# Mutating a minibinder against an aminoglycoside adenylyltransferase domain-containing protein

The target is an aminoglycoside adenylyltransferase domain-containing protein from Saccharopolyspora shandongensis.

Target sequence: MRGPAPGRLGLDPEPDRLRAWNLDQLNGHWRSWAEKSLSRKPPRKPLLPAHHVALARVLCPPRLHCTIATGQVITKESATEYALDTFAARWHPLIRMALAHRTGEPAPGGSPEPSELPRLAGEFTLELIADADHS

Starting minibinder: MKKSHKKFEKIVKKGNIDLVMYLVALDFALETADKKEKKEIKKAMYKVLDGAKPEKIKKEVEKFQSSPKHVYSFEMIMN

Predicted starting complex, target first:
């Protein structure tokens, strides 16, 4: 299978292949991560705290979703705006907290508790994947 | 493992976002790495957690960013 690397192409000349590649990424590694994030029984000791990992990763699936939906490859800044415009309001506190985390800003008021972040990130990502599959 | 979390929290408190994101990208690469790669990735993570100088960290970042296996993960998480 010949999948393009998104960062190498910029503007992909073959939209169907780019879409398929992004779906494969979402349904492969990102789904696996999301499912593990919902599990509380990790078999090994992680090097990094799970809540920070969740915040750092949670804006990546929206970039893939945007490319699937629009054919455009977007930046992390645009992915935040895209996610706030695209996904249900109940996810907006998580999305905004992830942006603040990336920019070094304090978490906004109304942000989820750190202990909930792996679960919320996993649930958001699985919902995002299910939405992307419906096209 | 507890020691790595404490060292990571110190980096976060200092506001070193580039280091935070680099560590997360390396952690992501661990999930698909083979046994030899895992050792190399963990070594890189500990260099950052132990306070390696910015020049050494930049060299580690370039090594992974030039890797076809990991370049996508690094772009998605760091950029």
């Amino acid at each position: 299978m010949r999948g393009p690397a998104p960062g190498r192409l910029g503007l992909d000349p073959e939209p169907d292949r780019l879409r398929a590649w992004n779906l494969d990424q979402l349904n492969g590694h990102w789904r696996s991560w999301a499912e593990k994030s919902l599990s509380r029984k990790p078999p090994r000791k992680p090097l990094l705290p799970a809540h920070h990992v969740a915040l750092a990763r949670v804006l990546c699936p929206p970039r893939l979703h945007c490319t699937i939906a629009t054919g455009q490859v977007i930046t992390k800044e645009s992915a935040t705006e895209y996610a706030l415009d695209t996904f249900a309001a109940r996810w907006h506190p998580l999305i905004r907290m992830a942006l603040a985390h990336r920019t070094g800003e304090p978490a906004p008021g109304g942000s989820p508790e750190p202990s909930e972040l792996p679960r919320l990130a996993g649930e958001f990502t699985l919902e995002l994947i299910a939405d992307a599959d419906h096209s | 493992m507890k020691k790595s979390h404490k060292k990571f929290e110190k980096i976060v408190k200092k506001g070193n976002i580039d280091l935070v994101m680099y560590l997360v990208a390396l952690d992501f690469a661990l999930e698909t790495a083979d046994k030899k790669e895992k050792k190399e990735i963990k070594k890189a993570m500990y260099k950052v957690l132990d306070g390696a100088k910015p020049e050494k960290i930049k060299k580690e970042v370039e090594k992974f960013q030039s890797s076809p296996k990991h370049v996508y993960s690094f772009e998605m998480i760091m950029n």

All structures and effects on binding described here were computed, and none has been tested by experiment.

## I17L, F28Q and M76Q

In the starting design, the first parent, binder I17 touched target G104, F28 lay against target H29, W30 and R57, and M76 met target C60, R63 and L64.

Predicted binding was greatly reduced, and the variant was dropped. It had no reliable pose, but two large nonpolar side chains had become polar amides, which probably suited the surfaces around target W30 and L64 poorly.

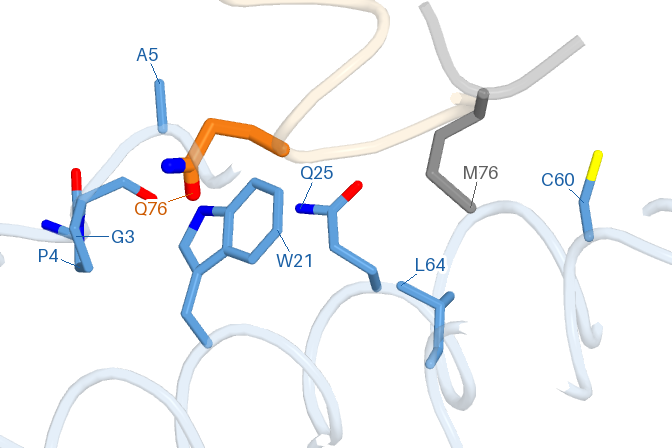
M76Q overlaid on the parent's pose near target W21, C60 and L64, with the old side chain gray, the new one orange and target residues blue. Only one of the repeated predictions is pictured each time, with dashes for its possible hydrogen bonds; only those that persist from model to model count as bonds in the text.

## I17L, E31S and E75Y

Binder I17 rested on target G104, E31 formed a salt bridge with target R57, and E75 grazed target R63.

This combination reduced predicted binding and was set aside. Y75 reached target P4, A5, P6 and L9, but L17 made little contact and S31 could not keep the salt bridge. Backbone hydrogen bonds from binder residues 76–78 to target K76 and R102 also disappeared. The lost polar contacts may have outweighed the new packing.

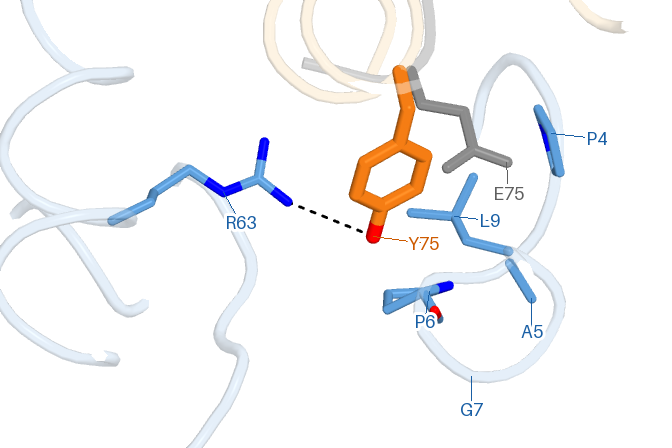
E75Y beside target P4, A5, P6, L9 and R63.

## M1R, F28Y and M45R

Binder M1 had no stable contact, F28 sat against target H29, W30 and R57, and M45 covered target L47 and L48.

The result was a large reduction in predicted binding, so the parent stayed. No dependable pose emerged. A charge beside the target's leucines, or a hydroxyl in the space around F28, could each have been costly.

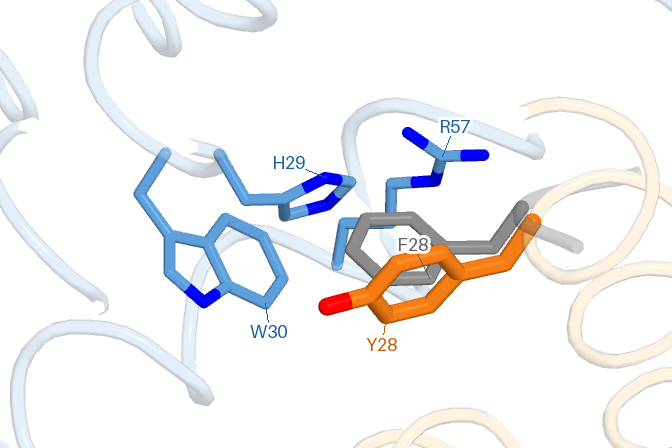
F28Y with target H29, W30 and R57.

## H5I, I17K and M21F

Binder H5 hydrogen-bonded to the backbone of target P46 and touched L47, L48 and P49. Binder I17 met target G104, and M21 met target A56.

Predicted binding improved, and this variant became the parent. I5 gave up the hydrogen bond but kept target L48 and P49, a nonpolar surface suited to isoleucine. K17 bonded to the backbone of target T103, while F21 extended from A56 to H101 and R102. The ring probably filled space that methionine left open, though the gain belonged to all three mutations together.

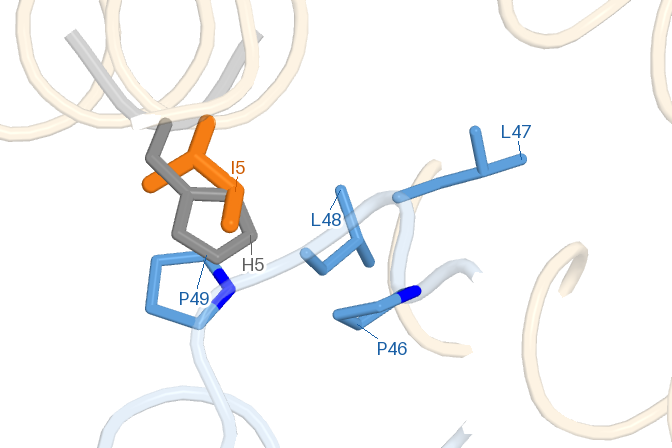
H5I next to target P46, L47, L48 and P49.

## L23Y, E31Y and T32H

Binder L23 touched target L48. E31 paired with target R57 and hydrogen-bonded to target H29, which binder T32 also contacted.

With these mutations, predicted binding was sharply reduced, and they were discarded. The pose was too uncertain to interpret. Tyrosine could not supply the charge that paired with R57, and three new rings may have crowded the interface.

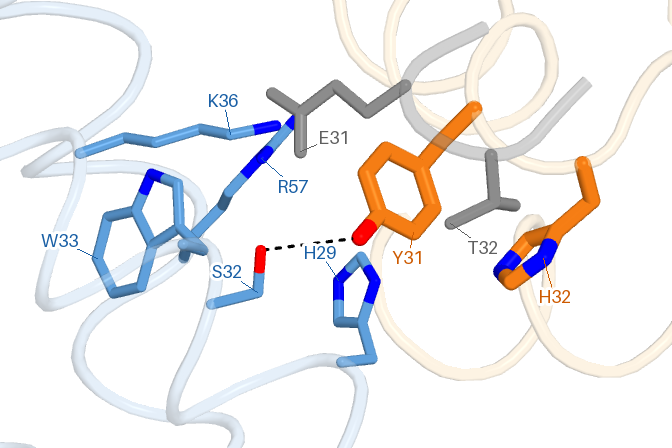
E31Y and T32H near target H29, S32, W33, K36 and R57.

## V24L, V71K and M76L

Binder V24 lay on target A56 and R57, V71 had no lasting contact, and M76 packed against target C60, R63 and L64.

The variant improved predicted binding and replaced the parent. L24 reached target H52 and V53 while keeping A56, and L76 added target W30 to methionine's contacts. Binder E31 also gained target W33 and a salt bridge to K36, though it lost its hydrogen bond to H29. Since K71 made no steady contact, a closer nonpolar fit by the leucines was the likeliest explanation.

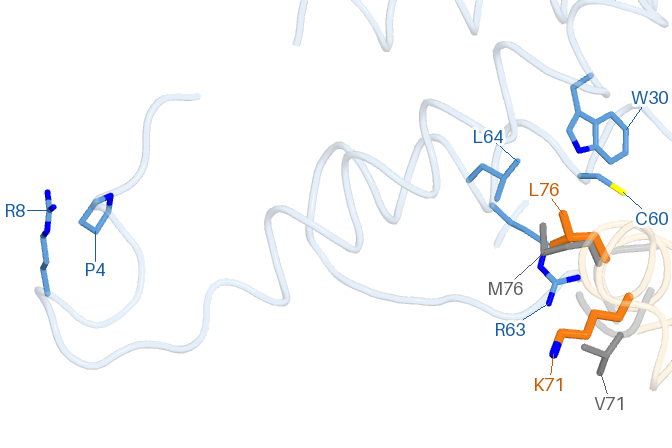
M76L and V71K with target P4, R8, W30, C60, R63 and L64.

## L23F, M45Q and L76M

Binder L23 only brushed target L48, M45 covered target L47 and L48, and L76 sat among target W30, C60, R63 and L64.

Predicted binding was reduced, and the parent was kept. F23 gained packing on both target leucines, but Q45 held only L47, and M76 packed only on C60. Binder S4 also lost its hydrogen bond to the L47 backbone. Together with the previous variant, this suggested that leucine fitted position 76 better than methionine, although neither tested it alone.

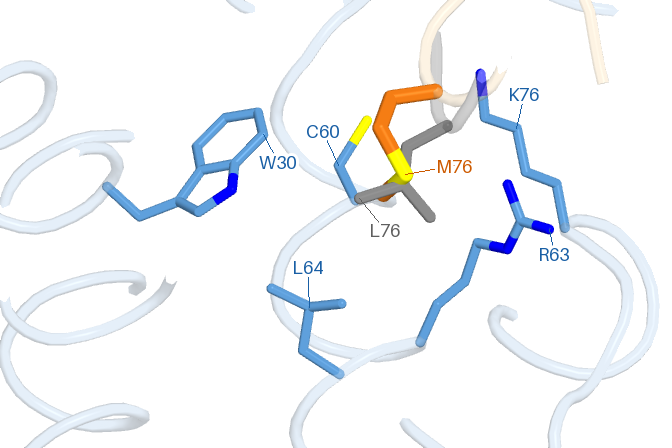
L76M among target W30, C60, R63, L64 and K76.

## E31N, T32V and E75D

Binder E31 touched target W33 and formed salt bridges with K36 and R57. T32 rested on target H29, and E75 skimmed target R63.

These mutations reduced predicted binding and were not retained. V32 and D75 behaved much like the residues they replaced, whereas the short, neutral N31 hardly reached R57. Losing the salt bridges was therefore the most plausible cause.

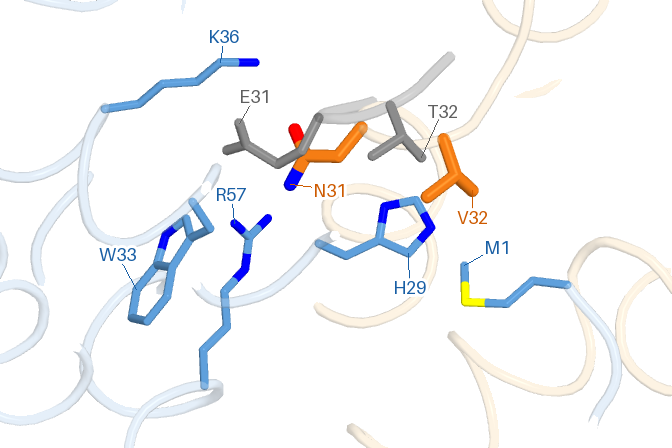
E31N and T32V near target H29, W33, K36 and R57.

## K17E, M78Q and N79D

Binder K17 lightly touched target residues 102–104, M78 grazed target K76 and R102, and N79 made a backbone hydrogen bond with target K76.

The parent stayed, because predicted binding was reduced. E17 packed on target G104, and Q78 made a backbone bond to K76. D79 formed a salt bridge with target R102 but also approached the negative charge of target E77. That repulsion, along with binder E31 losing target W33 and K36, may have offset the new ion pair.

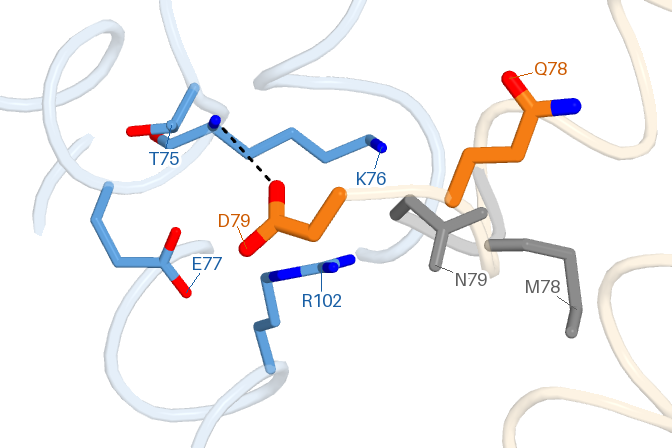
N79D and M78Q beside target T75, K76, E77 and R102.

## E9Q, L24Q and Y72A

Binder E9 made glancing contact with target P49, H51 and H52. L24 packed on target H52, V53 and A56, and Y72 on target W21, Q25 and L64.

Predicted binding was strongly reduced, and the variant was dropped. The pose shifted, leaving Q9 and A72 without stable contacts. Q24 hydrogen-bonded to target H101 and the H52 backbone but no longer packed on H52 or V53. Those bonds probably compensated poorly for placing an amide on a largely nonpolar patch.

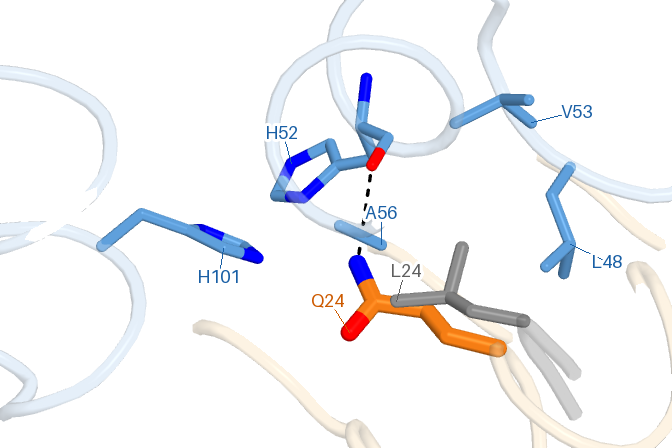
L24Q with target L48, H52, V53, A56 and H101.

## S4A, E31R and I77V

Binder S4 hydrogen-bonded to the backbone of target L47, E31 paired with target K36 and R57, and I77 touched target W30 and made a backbone bond to R102.

A steep reduction in predicted binding left the parent in place. No credible pose was found. Arginine at position 31 would have faced two positive target residues, making repulsion a likely contributor, and alanine lacked the hydroxyl of S4.

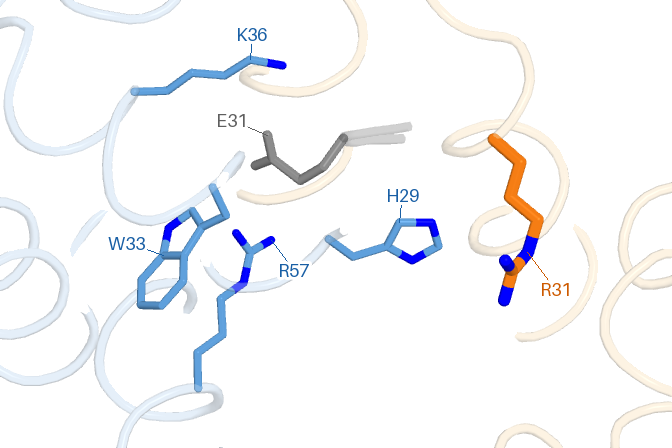
E31R overlaid on the parent's pose near target H29, W33, K36 and R57.

## K17S, F28Y and E31Q

Binder K17 brushed target residues 102–104, F28 lay against target H29, W30, W33 and R57, and E31 bridged target K36 and R57.

Predicted binding was greatly reduced, with no trustworthy pose, and the mutations were discarded. Glutamine kept glutamate's length but not its charge. F28Y had now appeared in two variants that fared badly, hinting that the site had little tolerance for a hydroxyl, though other mutations accompanied it both times.

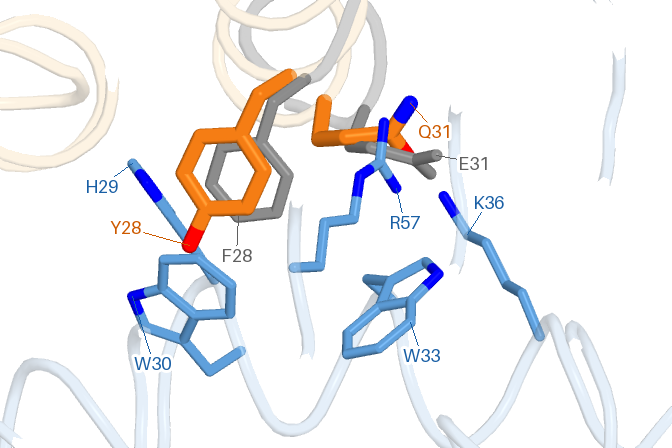
F28Y and E31Q overlaid on the parent's pose near target H29, W30, W33, K36 and R57.

## S4Q, K17R and Y46A

Binder S4 and Y46 both packed on target L47, with S4 also bonding to its backbone. K17 sat loosely by target residues 102–104.

This variant reduced predicted binding and was not kept. R17 hydrogen-bonded to the backbone of target H101 and touched G104, but Q4 scarcely met L47 and A46 lost it altogether. The looser hold on that leucine probably cost more than arginine added.

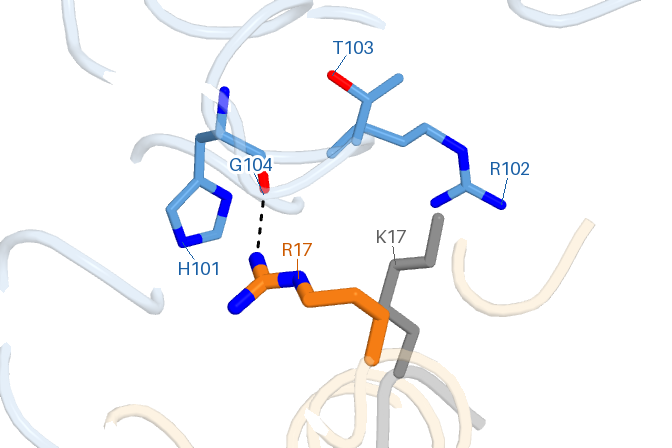
K17R beside target H101, R102, T103 and G104.

## E9W, Y72S and N79F

Binder E9 grazed target P49, H51 and H52, Y72 covered target W21, Q25 and L64, and N79 made a backbone bond to target K76.

Predicted binding was sharply reduced, so the parent remained. W9 packed on the residues that glutamate had grazed, S72 kept only W21, and F79 lost the backbone bond and made little contact. Binder E31 also lost target W33, and I77 lost target W30. These scattered changes did not clearly explain so large an effect.

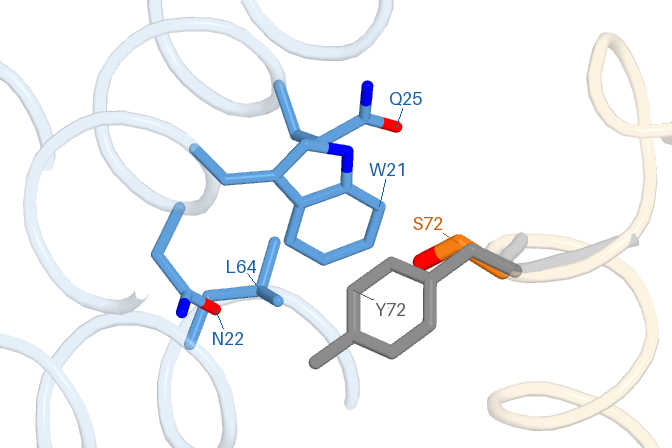
Y72S near target W21, N22, Q25 and L64.

## F21Y, T32F and Y72A

Binder F21 lay against target A56, H101 and R102, T32 touched target H29, and Y72 covered target W21, Q25 and L64.

Predicted binding improved, making this variant the parent. Y21 kept the ring's contacts and added a hydrogen bond to target H101, while F32 spread across target H29, S32 and W33. A72 held only W21, but binder S73 gained target W30. E31 lost target W33 and K36 while keeping R57.

The new hydrogen bond and broader aromatic packing plausibly drove the gain. A large ring at position 72 was evidently dispensable here, which cautioned against blaming the earlier losses on its removal alone.

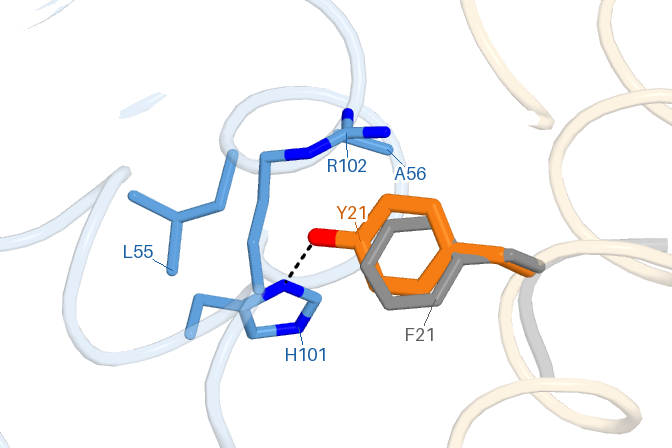
F21Y with target L55, A56, H101 and R102.

## V12N, Y21N and K71W

Binder V12 packed on target H52. Y21 contacted target A56, H101 and R102 and hydrogen-bonded to H101, while K71 sat near the like charge of target R2.

The mutations reduced predicted binding and were left behind. W71 removed the charge pairing and reached target W21, but N12 barely met H52 and N21 had no stable contact. Binder K17 also lost its packing on target T103 and G104. Asparagine was probably too short to replace the ring at position 21.

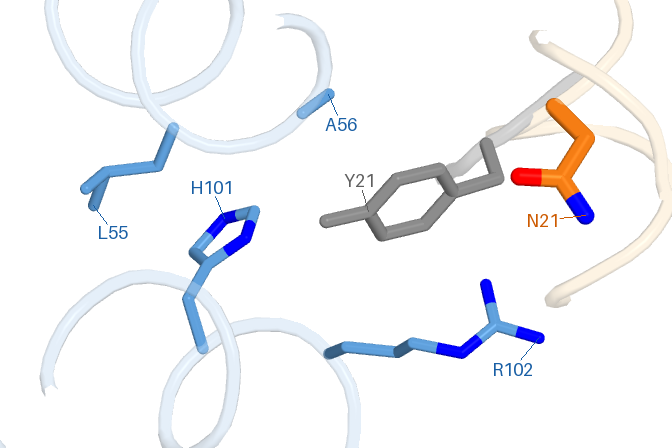
Y21N near target L55, A56, H101 and R102.

## What the target wants from a binder

The best design came from the F21Y, T32F and Y72A variant. Relative to the start, it carried H5I, I17K, M21Y, V24L, T32F, V71K, Y72A and M76L, and its predicted binding was greatly improved, with a confidently modeled interface.

Final minibinder: MKKSIKKFEKIVKKGNKDLVYYLLALDFALEFADKKEKKEIKKAMYKVLDGAKPEKIKKEVEKFQSSPKHKASFELIMN

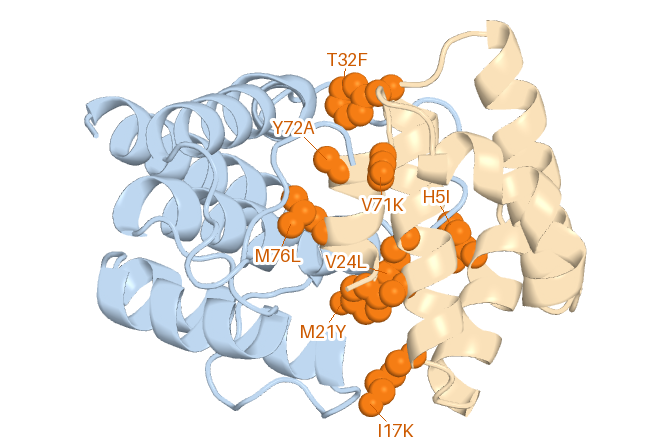
The final complex, with the target pale blue, the binder pale orange and side chains that differ from the start as orange spheres.

The predictions favor nonpolar coverage of target L47, L48, P49 and H52 by binder I5, F8, V12, M45 and Y46, with S4 bonding to the L47 backbone. They favor leucine at binder position 24, against target V53 and A56, and at 76, against target W30, C60 and L64, with I77 alongside. Aromatic rings suit binder positions 21, 28 and 32: tyrosine by target H101, and phenylalanines by target H29, W30 and W33.

Among polar contacts, the models favor binder D27 and E31 paired with target R57, K17 reaching the target T103 backbone, and backbone bonds from the binder's C-terminal end to target R63, K76 and R102. Binder position 72 can be small.

Because mutations always came in groups, the warnings are inferences. The predictions argue against removing or reversing the charge at binder position 31, replacing F28, losing the ring at 21, putting polar side chains at 24, 45 or 76, and placing an acid near target E77.